# Antibody Fv substitutions against ribosomal protein bS20

The target is small ribosomal subunit protein bS20 from unclassified Elusimicrobiota.

Target sequence: MAKLKTGRHTSAIKQNRKAMKRQGENRNSLRKIRTLAKQFEAAVTQKKKAEAGKLLSQCFSAWDKAAKTGLIHDNAASRKKARLSHKLSQLAQAA

Starting Fv, numbered sequentially along each chain: VH: QVQLEQSGAEVKKPGSSVKVSCKASGPNFDDYTISWVRQAPGQGLEWMGRIILYRGKTNYAQKFQGRVTFTADKSTATSYMELRSLKSEDTAVYYCARSLYYGSTIGLDVWGLGTTVTVSS VL: DIVMTQSPLSLPVIPGEPASISCRSSQSFVDSNGYGLTDWYLQKPGQSPQLLIYLILMRASGVPDRFSGSGSGTDFTLTISRVEAEDVGVYYCLQGGFSPTSTFGGGTKLEIK

Backbone model:
């Protein structure tokens, strides 16, 4: 009887549950980042300078946490922050 | 609340080295990005470089490349700036400052009080 | 490294009047990994610098709303709508971002006439 495989099967089930939970948390984190970025772009379009700056700071914090935990690479976080910062600078020119 | 406590004033001879410490109070030292900035007497601020403490990654202004080294000791929540081959023009107040953002070279919201380094023969 | 030019070098003002300080870079940060982001700092006599404006236009905690920032590309401006005696000191811009390096401007000394 393959009871050793039952032990491995139980361990494999536990490992798969951890992987599925981590994958779900990663998707939620990325969704939050995208939502913040979308809100930031809307604030820029509406010329809401103070709101846009606050949202950009929140985006930076979210990208920083993602880079720190390895969800995205540091270079990818830097490129995304650069794109959003450019949009803020365009809004700041109108002041 | 984060505070940065710097080591005391130093008097050095030309050709020697100096190592200035910057001890952080408060939690999450690993999250810090520390910049080092100096100010010669009667002069403006000069950005020297930064260290991303979590990864130990350093970047230096071109002027200091090869002469400066930033390090950190997570167990004591302390970062260090070592400047080698000192010259009289290195006489300055040396500040450490924390960035608001991970990996950033700007947004320096918390500053140490500065460490005076005097280089004279 | 990028050269940052601040103007004016000295800015005498009468209390209650507006003041404006300019910071210009030799190159646009848009063509690099940098962001073209600007901070403004005030250094009062005998003190460490303090952050006034970050992300070009955001006031740091406790900074009065008479301070504002604007600009983009290579040109950035700090505006004080009504100067008060407590505003004296040297103002510095810092440009950079998440690129590997940053550069301070040369400073602007604000004085009360």
């Amino acid at each position: 009887m393959a009871k050793l495989k039952t032990g491995r099967h139980t361990s494999a089930i536990k490992q798969n549950r951890k992987a599925m939970k981590r994958q779900g948390e990663n998707r939620n984190s990325l969704r939050k980042i995208r939502t913040l970025a979308k809100q930031f772009e809307a604030a820029v379009t509406q010329k809401k300078k103070a709101e846009a700056g606050k949202l950009l700071s929140q985006c930076f914090s979210a990208w920083d946490k993602a880079a720190k935990t390895g969800l995205i690479h540091d270079n990818a976080a830097s490129r995304k922050k650069a794109r959003l910062s450019h949009k803020l600078s365009q809004l700041a020119q109108a002041a | 609340q984060v505070q940065l406590e710097q080591s005391g004033a130093e008097v050095k001879k030309p050709g020697s080295s100096v190592k200035v410490s910057c001890k952080a109070s408060g939690p999450n030292f690993d999250d810090y990005t520390i910049s080092w900035v100096r100010q010669a007497p009667g002069q403006g601020l000069e950005w020297m470089g930064r260290i991303i403490l979590y990864r130990g990654k350093t970047n230096y202004a071109q002027k200091f490349q090869g002469r400066v080294t930033f390090t950190a000791d997570k167990s004591t929540a302390t970062s260090y700036m070592e400047l080698r081959s000192l010259k009289s023009e290195d006489t300055a107040v040396y500040y450490c400052a924390r960035s608001l953002y991970y990996g950033s070279t700007i947004g320096l919201d918390v500053w140490g009080l500065g460490t005076t380094v005097t280089v004279s023969s | 490294d990028i050269v940052m030019t601040q103007s004016p070098l000295s800015l005498p003002v009468i209390p209650g009047e507006p003041a404006s300080i300019s910071c210009r870079s030799s190159q646009s940060f848009v063509d690099s990994n940098g962001y073209g982001l600007t901070d403004w700092y005030l250094q009062k006599p005998g003190q460490s610098p303090q952050l006034l404006i970050y992300l070009i236009l955001m006031r740091a905690s406790g900074v009065p709303d008479r301070f504002s920032g604007s600009g983009s590309g290579t040109d950035f401006t700090l505006t004080i709508s009504r100067v008060e005696a407590e505003d004296v000191g040297v103002y510095y811009c810092l440009q950079g971002g998440f690129s590997p390096t940053s550069t301070f401007g040369g400073g602007t000394k604000l004085e009360i006439k």

Every structure here is predicted, and the binding outcomes are computed from those structures rather than measured.

## Light Y54F and L57D

In the starting design, our first reference, light Tyr54 (framework) grazes target Ser57, while light Leu57 (CDR-L2) packs against target Lys49, Leu88 and Ala92. For this candidate, binding probably deteriorates sharply. No reliable pose emerges. A carboxylate may suit this largely nonpolar patch poorly, though either substitution could be responsible.

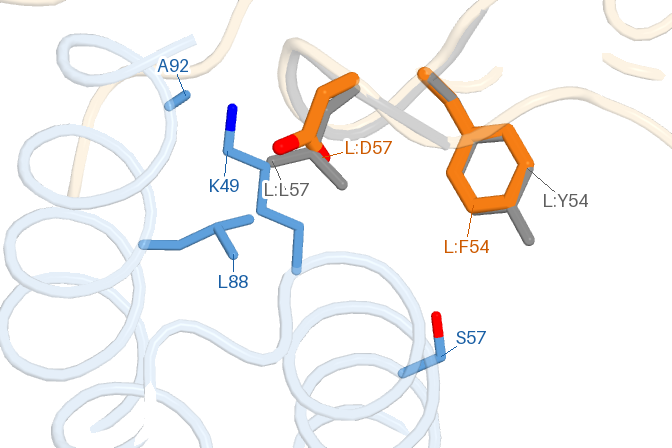
Light L57D and Y54F, overlaid on the earlier pose, with old side chains gray, new ones orange and target Lys49, Ser57, Leu88 and Ala92 blue. Only one of the repeated predictions is pictured each time, with dashes for its possible hydrogen bonds; the description keeps to bonds found in a majority of the models.

## Light G34F and L57I

Light Gly34 (CDR-L1) brushes target Ala82, and light Leu57 is varied again. Predicted recognition is about equal to the reference's. Light Ile57 keeps target Lys49 and Leu88, although it and light Ile56 lose Ala92. Staying aliphatic seems tolerable, and light Phe34 adds no contact.

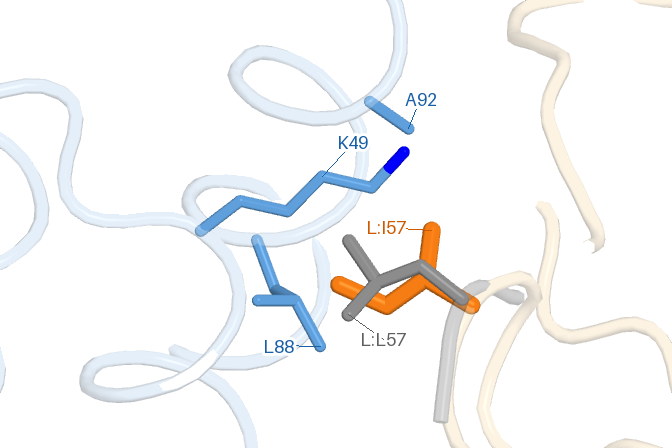
Light L57I with target Lys49, Leu88 and Ala92.

## Light M58K and F98M

Light Met58 (CDR-L2) rests on target Gly53, and light Phe98 (CDR-L3) on target Phe60 and Lys81. The pair is expected to weaken binding. Light Lys58 shifts to target Ser57, and light Met98 makes no steady contact. Added positive charge near target Lys54 may be unfavorable.

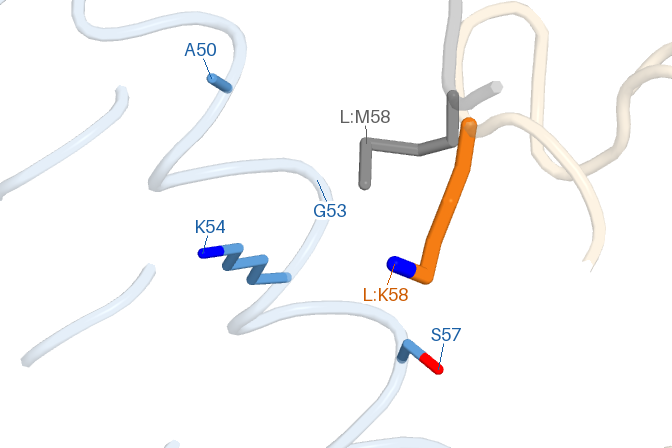
Light M58K with target Ala50, Gly53, Lys54 and Ser57.

## Heavy Y101A and light Y54S

Heavy Tyr101 (CDR-H3) packs against target Phe60, and light Tyr54 skims target Ser57. The short version: likely worse binding. Heavy Ala101 still reaches Phe60, but light Ser54 loses touch. Removing two rings plausibly leaves this surface less covered.

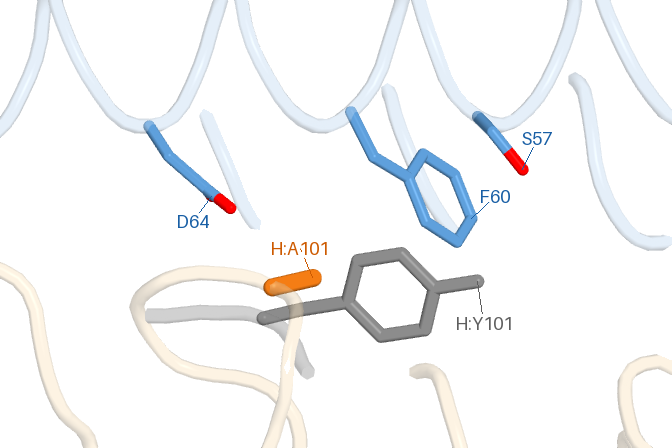
Heavy Y101A with target Ser57, Phe60 and Asp64.

## Heavy R55T and Y101I

Heavy Arg55 (CDR-H2) forms a salt bridge with target Asp74, while heavy Tyr101 sits on target Phe60. Binding probably remains much the same. Heavy Thr55 trades the bridge for packing on target Lys68, and heavy Ile101 covers target Ser57 and Phe60. New polar contacts, including a heavy Asp31 salt bridge to target Lys65, may compensate.

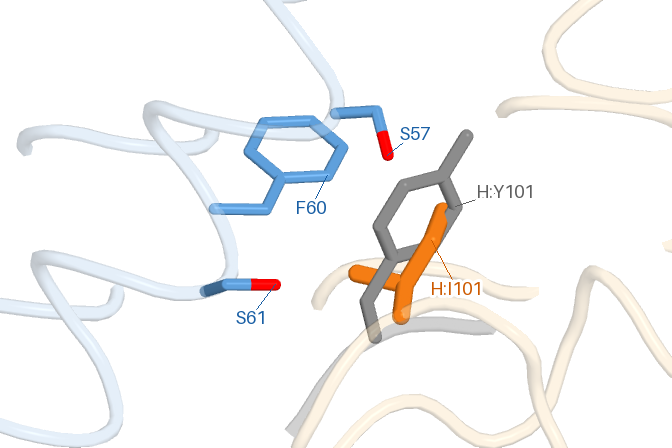
Heavy Y101I with target Ser57, Phe60 and Ser61, the old binder overlaid on the new pose.

## Heavy Y102L and light F98L

Heavy Tyr102 (CDR-H3) packs on target Asp64 and makes a backbone hydrogen bond to it. Light Phe98 touches target Phe60 and Lys81. Predicted recognition improves, making this candidate the reference.

Heavy Leu102 keeps both interactions and adds target Lys68, while heavy Gly103 gains a backbone bond to Asp64. Light Leu98 makes no steady contact. Leucine may help CDR-H3 settle against the helix, though neither substitution is tested alone.

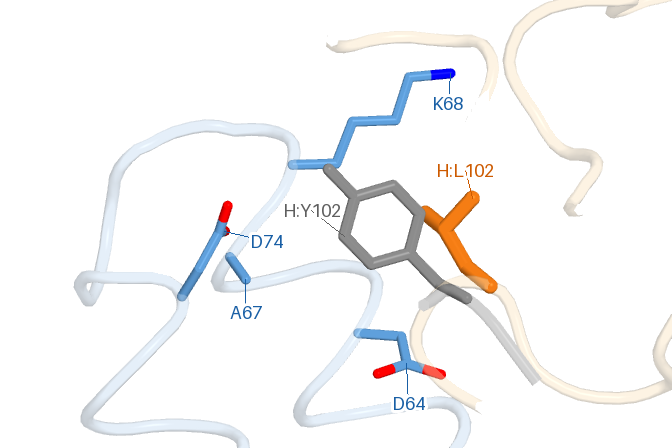
Heavy Y102L with target Asp64, Ala67, Lys68 and Asp74.

## Heavy Y54P and light L37I

Heavy Tyr54 (CDR-H2) lies against target Lys68 and hydrogen-bonds to Asp74. Light Leu37 (CDR-L1) contacts target Phe60 and Ser85. These substitutions are expected to weaken binding greatly. Both retain their packing partners, but the Asp74 bond disappears, as does heavy Gly103's bond to target Asp64. Proline lacks the hydroxyl and may also distort the loop.

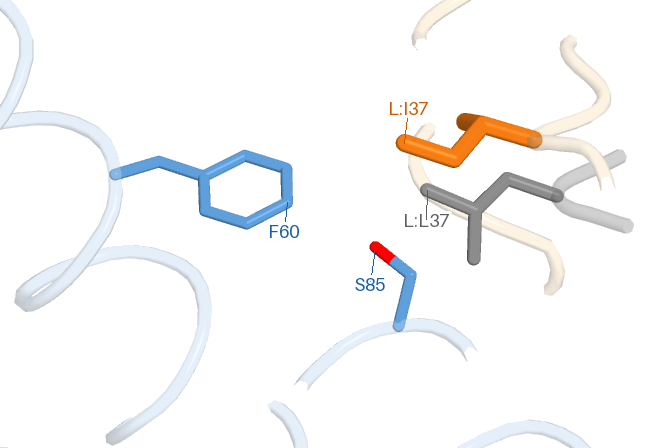
Light L37I with target Phe60 and Ser85.

## Light F29N and Y54Q

Light Phe29 (CDR-L1) has no steady target contact, and light Tyr54 just reaches target Ser57. In short, binding is likely worse. The contacts are essentially unchanged and do not explain this.

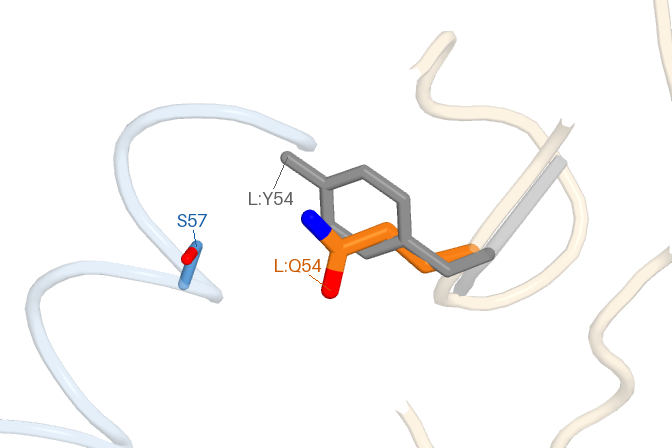
Light Y54Q with target Ser57.

## Heavy Y101W and light G34Q

In the current reference, heavy Tyr101 hydrogen-bonds to target Ser57 and packs on Ser57 and Phe60. Light Gly34 has no steady contact. Binding probably improves, and both substitutions carry forward.

Heavy Trp101 keeps these interactions, adds a bond to the Ser57 backbone and extends to target Ser61. Light Gln34 stays off the target, so the broad indole with its NH donor is the likelier contributor.

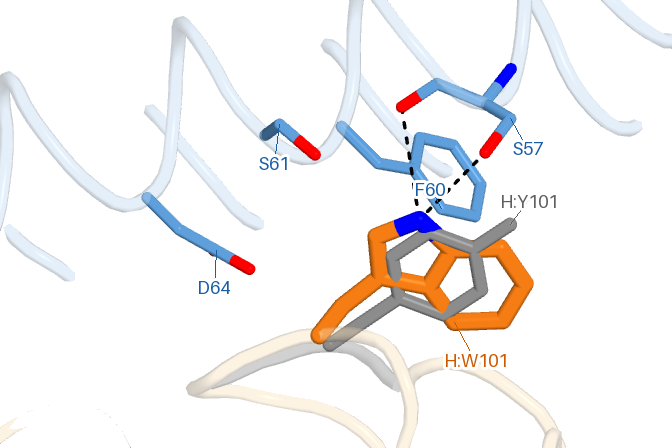
Heavy Y101W with target Ser57, Phe60, Ser61 and Asp64.

## Heavy L100K and S104D

Neither heavy Leu100 nor heavy Ser104, both in CDR-H3, steadily touches the target. Modelled recognition roughly matches the reference, which stays. Heavy Lys100 grazes target Ser57. Heavy Asp104 packs on target Phe60 and forms a salt bridge with Lys81, but sits near target Asp64, so attraction and repulsion may cancel.

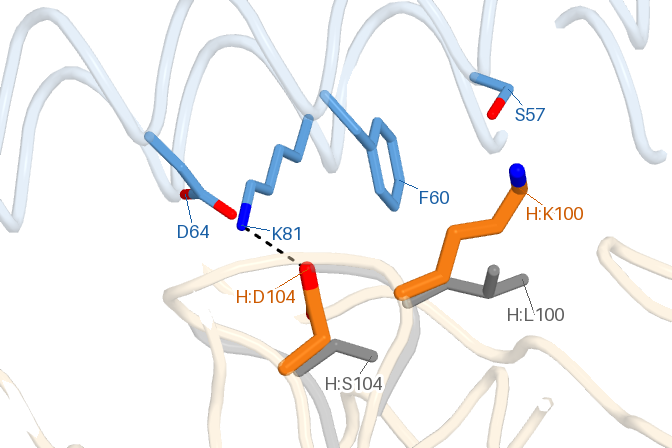
Heavy S104D and L100K with target Ser57, Phe60, Asp64 and Lys81.

## Heavy L102R and G103P, light Y35L and G36F

Heavy Leu102 packs on target Asp64 and Lys68, and heavy Gly103 bonds to Asp64 through its backbone. In CDR-L1, light Tyr35 skims target Ala82, Ser85, His86 and Ser89, and light Gly36 brushes Ser89. The set is expected to weaken binding substantially.

Heavy Arg102 makes backbone bonds to target Asp64 and Lys81, light Leu35 packs on target Ser85 and His86, and light Phe36 makes no steady contact. Heavy Pro103 has no backbone NH to offer Asp64, and heavy Trp101 loses its bonds to target Ser57, suggesting a disturbed loop.

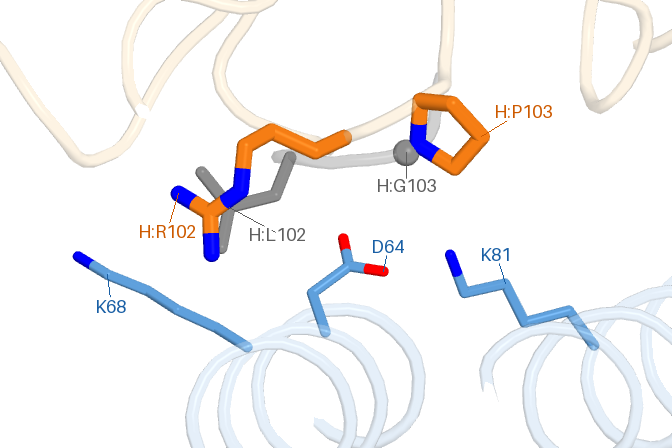
Heavy L102R and G103P with target Asp64, Lys68 and Lys81.

## Heavy S104D, light F29Y, Q34A and T38P

Heavy Ser104 and the CDR-L1 residues light Phe29, Gln34 and Thr38 all lack steady target contacts. The verdict is likely better binding, and all four substitutions enter the reference.

Heavy Asp104 again pairs with target Lys81 near Asp64, but now also hydrogen-bonds to Ser78. Of the light substitutions, only Ala34 touches the target, grazing Ala82 and Ser85. Heavy Tyr54 gains target Ala67 and a bond to Asp74, while some contacts elsewhere lapse. Since S104D brought no predicted gain alongside L100K, its context probably matters.

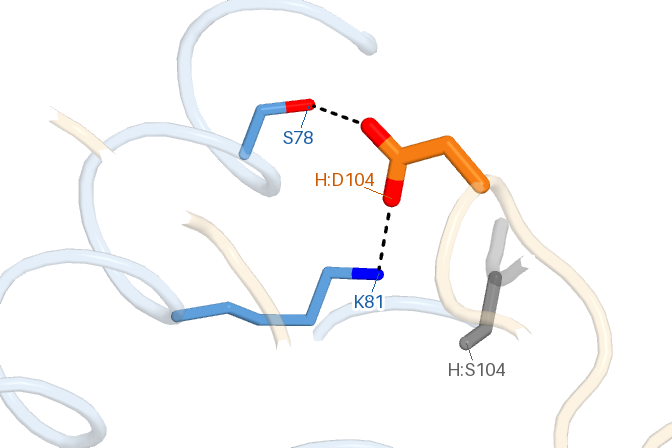
Heavy S104D with target Ser78 and Lys81.

## Heavy W101F and L102Y, light A34W and Y35M

Heavy Trp101 spans target Ser57, Phe60 and Ser61, and heavy Leu102 contacts target Asp64 and Lys65. Light Ala34 grazes target Ala82 and Ser85, while light Tyr35 packs on target Ser78 and Ala82. Binding probably deteriorates.

Heavy Phe101 loses the hydrogen bonds to Ser57 and the Ser61 contact, and heavy Tyr102 loses the backbone bond to Asp64. Light Trp34 has no steady contact, and light Met35 only brushes target His86. The missing hydrogen bonds are a plausible cause.

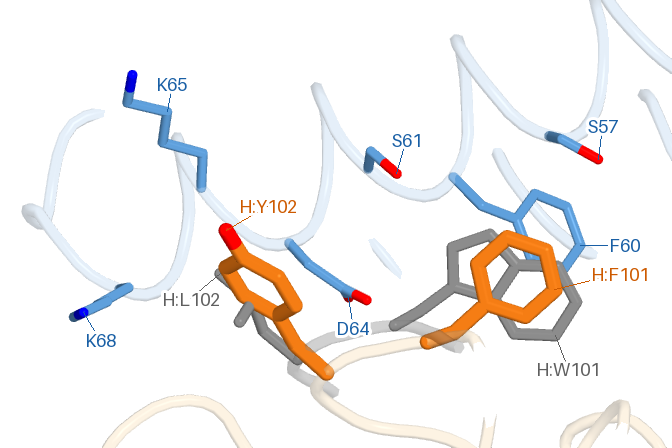
Heavy W101F and L102Y with target Ser57, Phe60, Ser61, Asp64, Lys65 and Lys68.

## Heavy W101Y and light V30A

Heavy Trp101 bonds to both the side chain and backbone of target Ser57. Light Val30 (CDR-L1) skims target His86 and Ser89. Predicted recognition is poorer than in the reference. Heavy Tyr101 gives up that backbone bond and target Ser61, and heavy Leu102 loses its bond to target Asp64. Light Ala30 grazes only His86. New CDR-L1 backbone bonds to His86 apparently do not compensate.

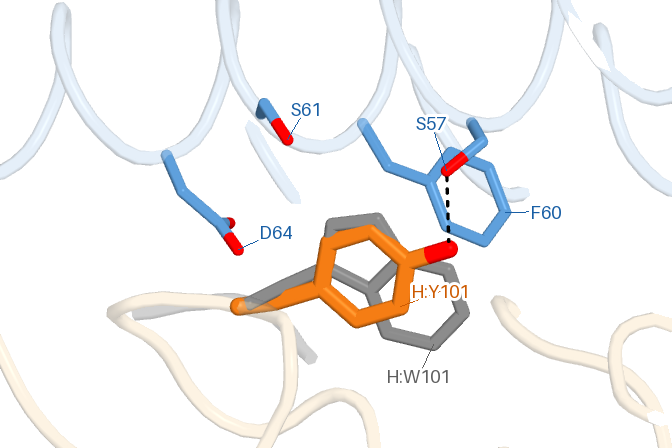
Heavy W101Y with target Ser57, Phe60, Ser61 and Asp64.

## Heavy Y54M and G103N, light Y29E and L55F

Heavy Tyr54 contacts target Ala67, Lys68 and Asp74, and heavy Gly103 bonds to target Asp64. Light Tyr29 has no steady contact, while light Leu55 (CDR-L2) packs on target Leu56, Ser57 and Phe60. Binding is expected to be far weaker.

Light Phe55 adds target Leu88, and light Glu29 stays off the target. Heavy Met54 keeps only Lys68, and heavy Asn103 loses the Asp64 bond. Heavy Trp101 and Asp104 also lose hydrogen bonds, suggesting that CDR-H3 needs glycine's small size or flexibility.

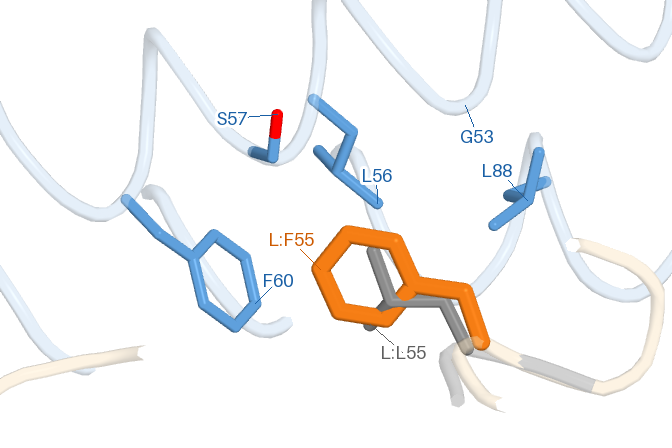
Light L55F with target Gly53, Leu56, Ser57, Phe60 and Leu88.

## Light Y35E and M58S

Light Tyr35 rests on target Ser78 and Ala82, and light Met58 covers target Ala50, Gly53 and Lys54. In brief: likely worse binding. Light Glu35 gains a bond to Ser78 and a salt bridge with target Lys81, and light Ser58 bonds to the Gly53 backbone. These gains may not repay the lost packing and heavy Trp101's lost bonds to target Ser57.

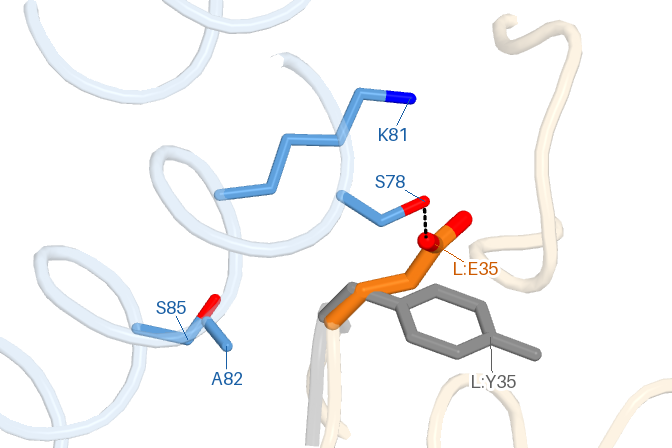
Light Y35E with target Ser78, Lys81, Ala82 and Ser85.

## The best design

The best design carries heavy Y101W, Y102L and S104D with light F29Y, G34A, T38P and F98L. It is predicted to bind far better than the start, with a confidently modelled interface.

Final Fv: VH: QVQLEQSGAEVKKPGSSVKVSCKASGPNFDDYTISWVRQAPGQGLEWMGRIILYRGKTNYAQKFQGRVTFTADKSTATSYMELRSLKSEDTAVYYCARSLWLGDTIGLDVWGLGTTVTVSS VL: DIVMTQSPLSLPVIPGEPASISCRSSQSYVDSNAYGLPDWYLQKPGQSPQLLIYLILMRASGVPDRFSGSGSGTDFTLTISRVEAEDVGVYYCLQGGLSPTSTFGGGTKLEIK

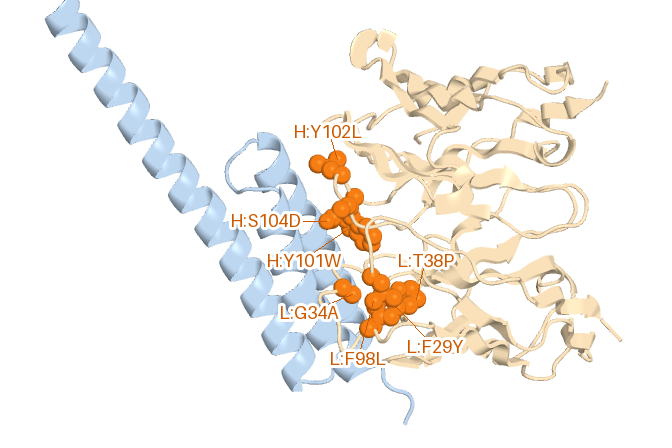
The final complex, with the target pale blue, the binder pale orange and side chains that differ from the start as orange spheres.

## What the target wants

Every candidate combines substitutions, so preferences at single positions are inferences. The predictions favor a CDR-H3 with tryptophan at heavy 101, covering target Ser57, Phe60 and Ser61 and donating hydrogen bonds. Leucine and glycine at heavy 102 and 103 present backbone to target Asp64. Aspartate at heavy 104 can engage target Ser78 and Lys81, depending on context. Heavy Tyr54 supplies both a ring and a hydroxyl for target Ala67, Lys68 and Asp74.

On the light chain, they favor nonpolar side chains at 55 through 58, along the target surface from Lys49 to Phe60 and around Ala92, with tyrosine retained at light 35 and 54.

The predictions argue against replacing heavy Gly103 or Tyr54, putting charge at light 57 or 58, and trading broad packing for isolated polar contacts. A new salt bridge does not by itself signal better predicted binding.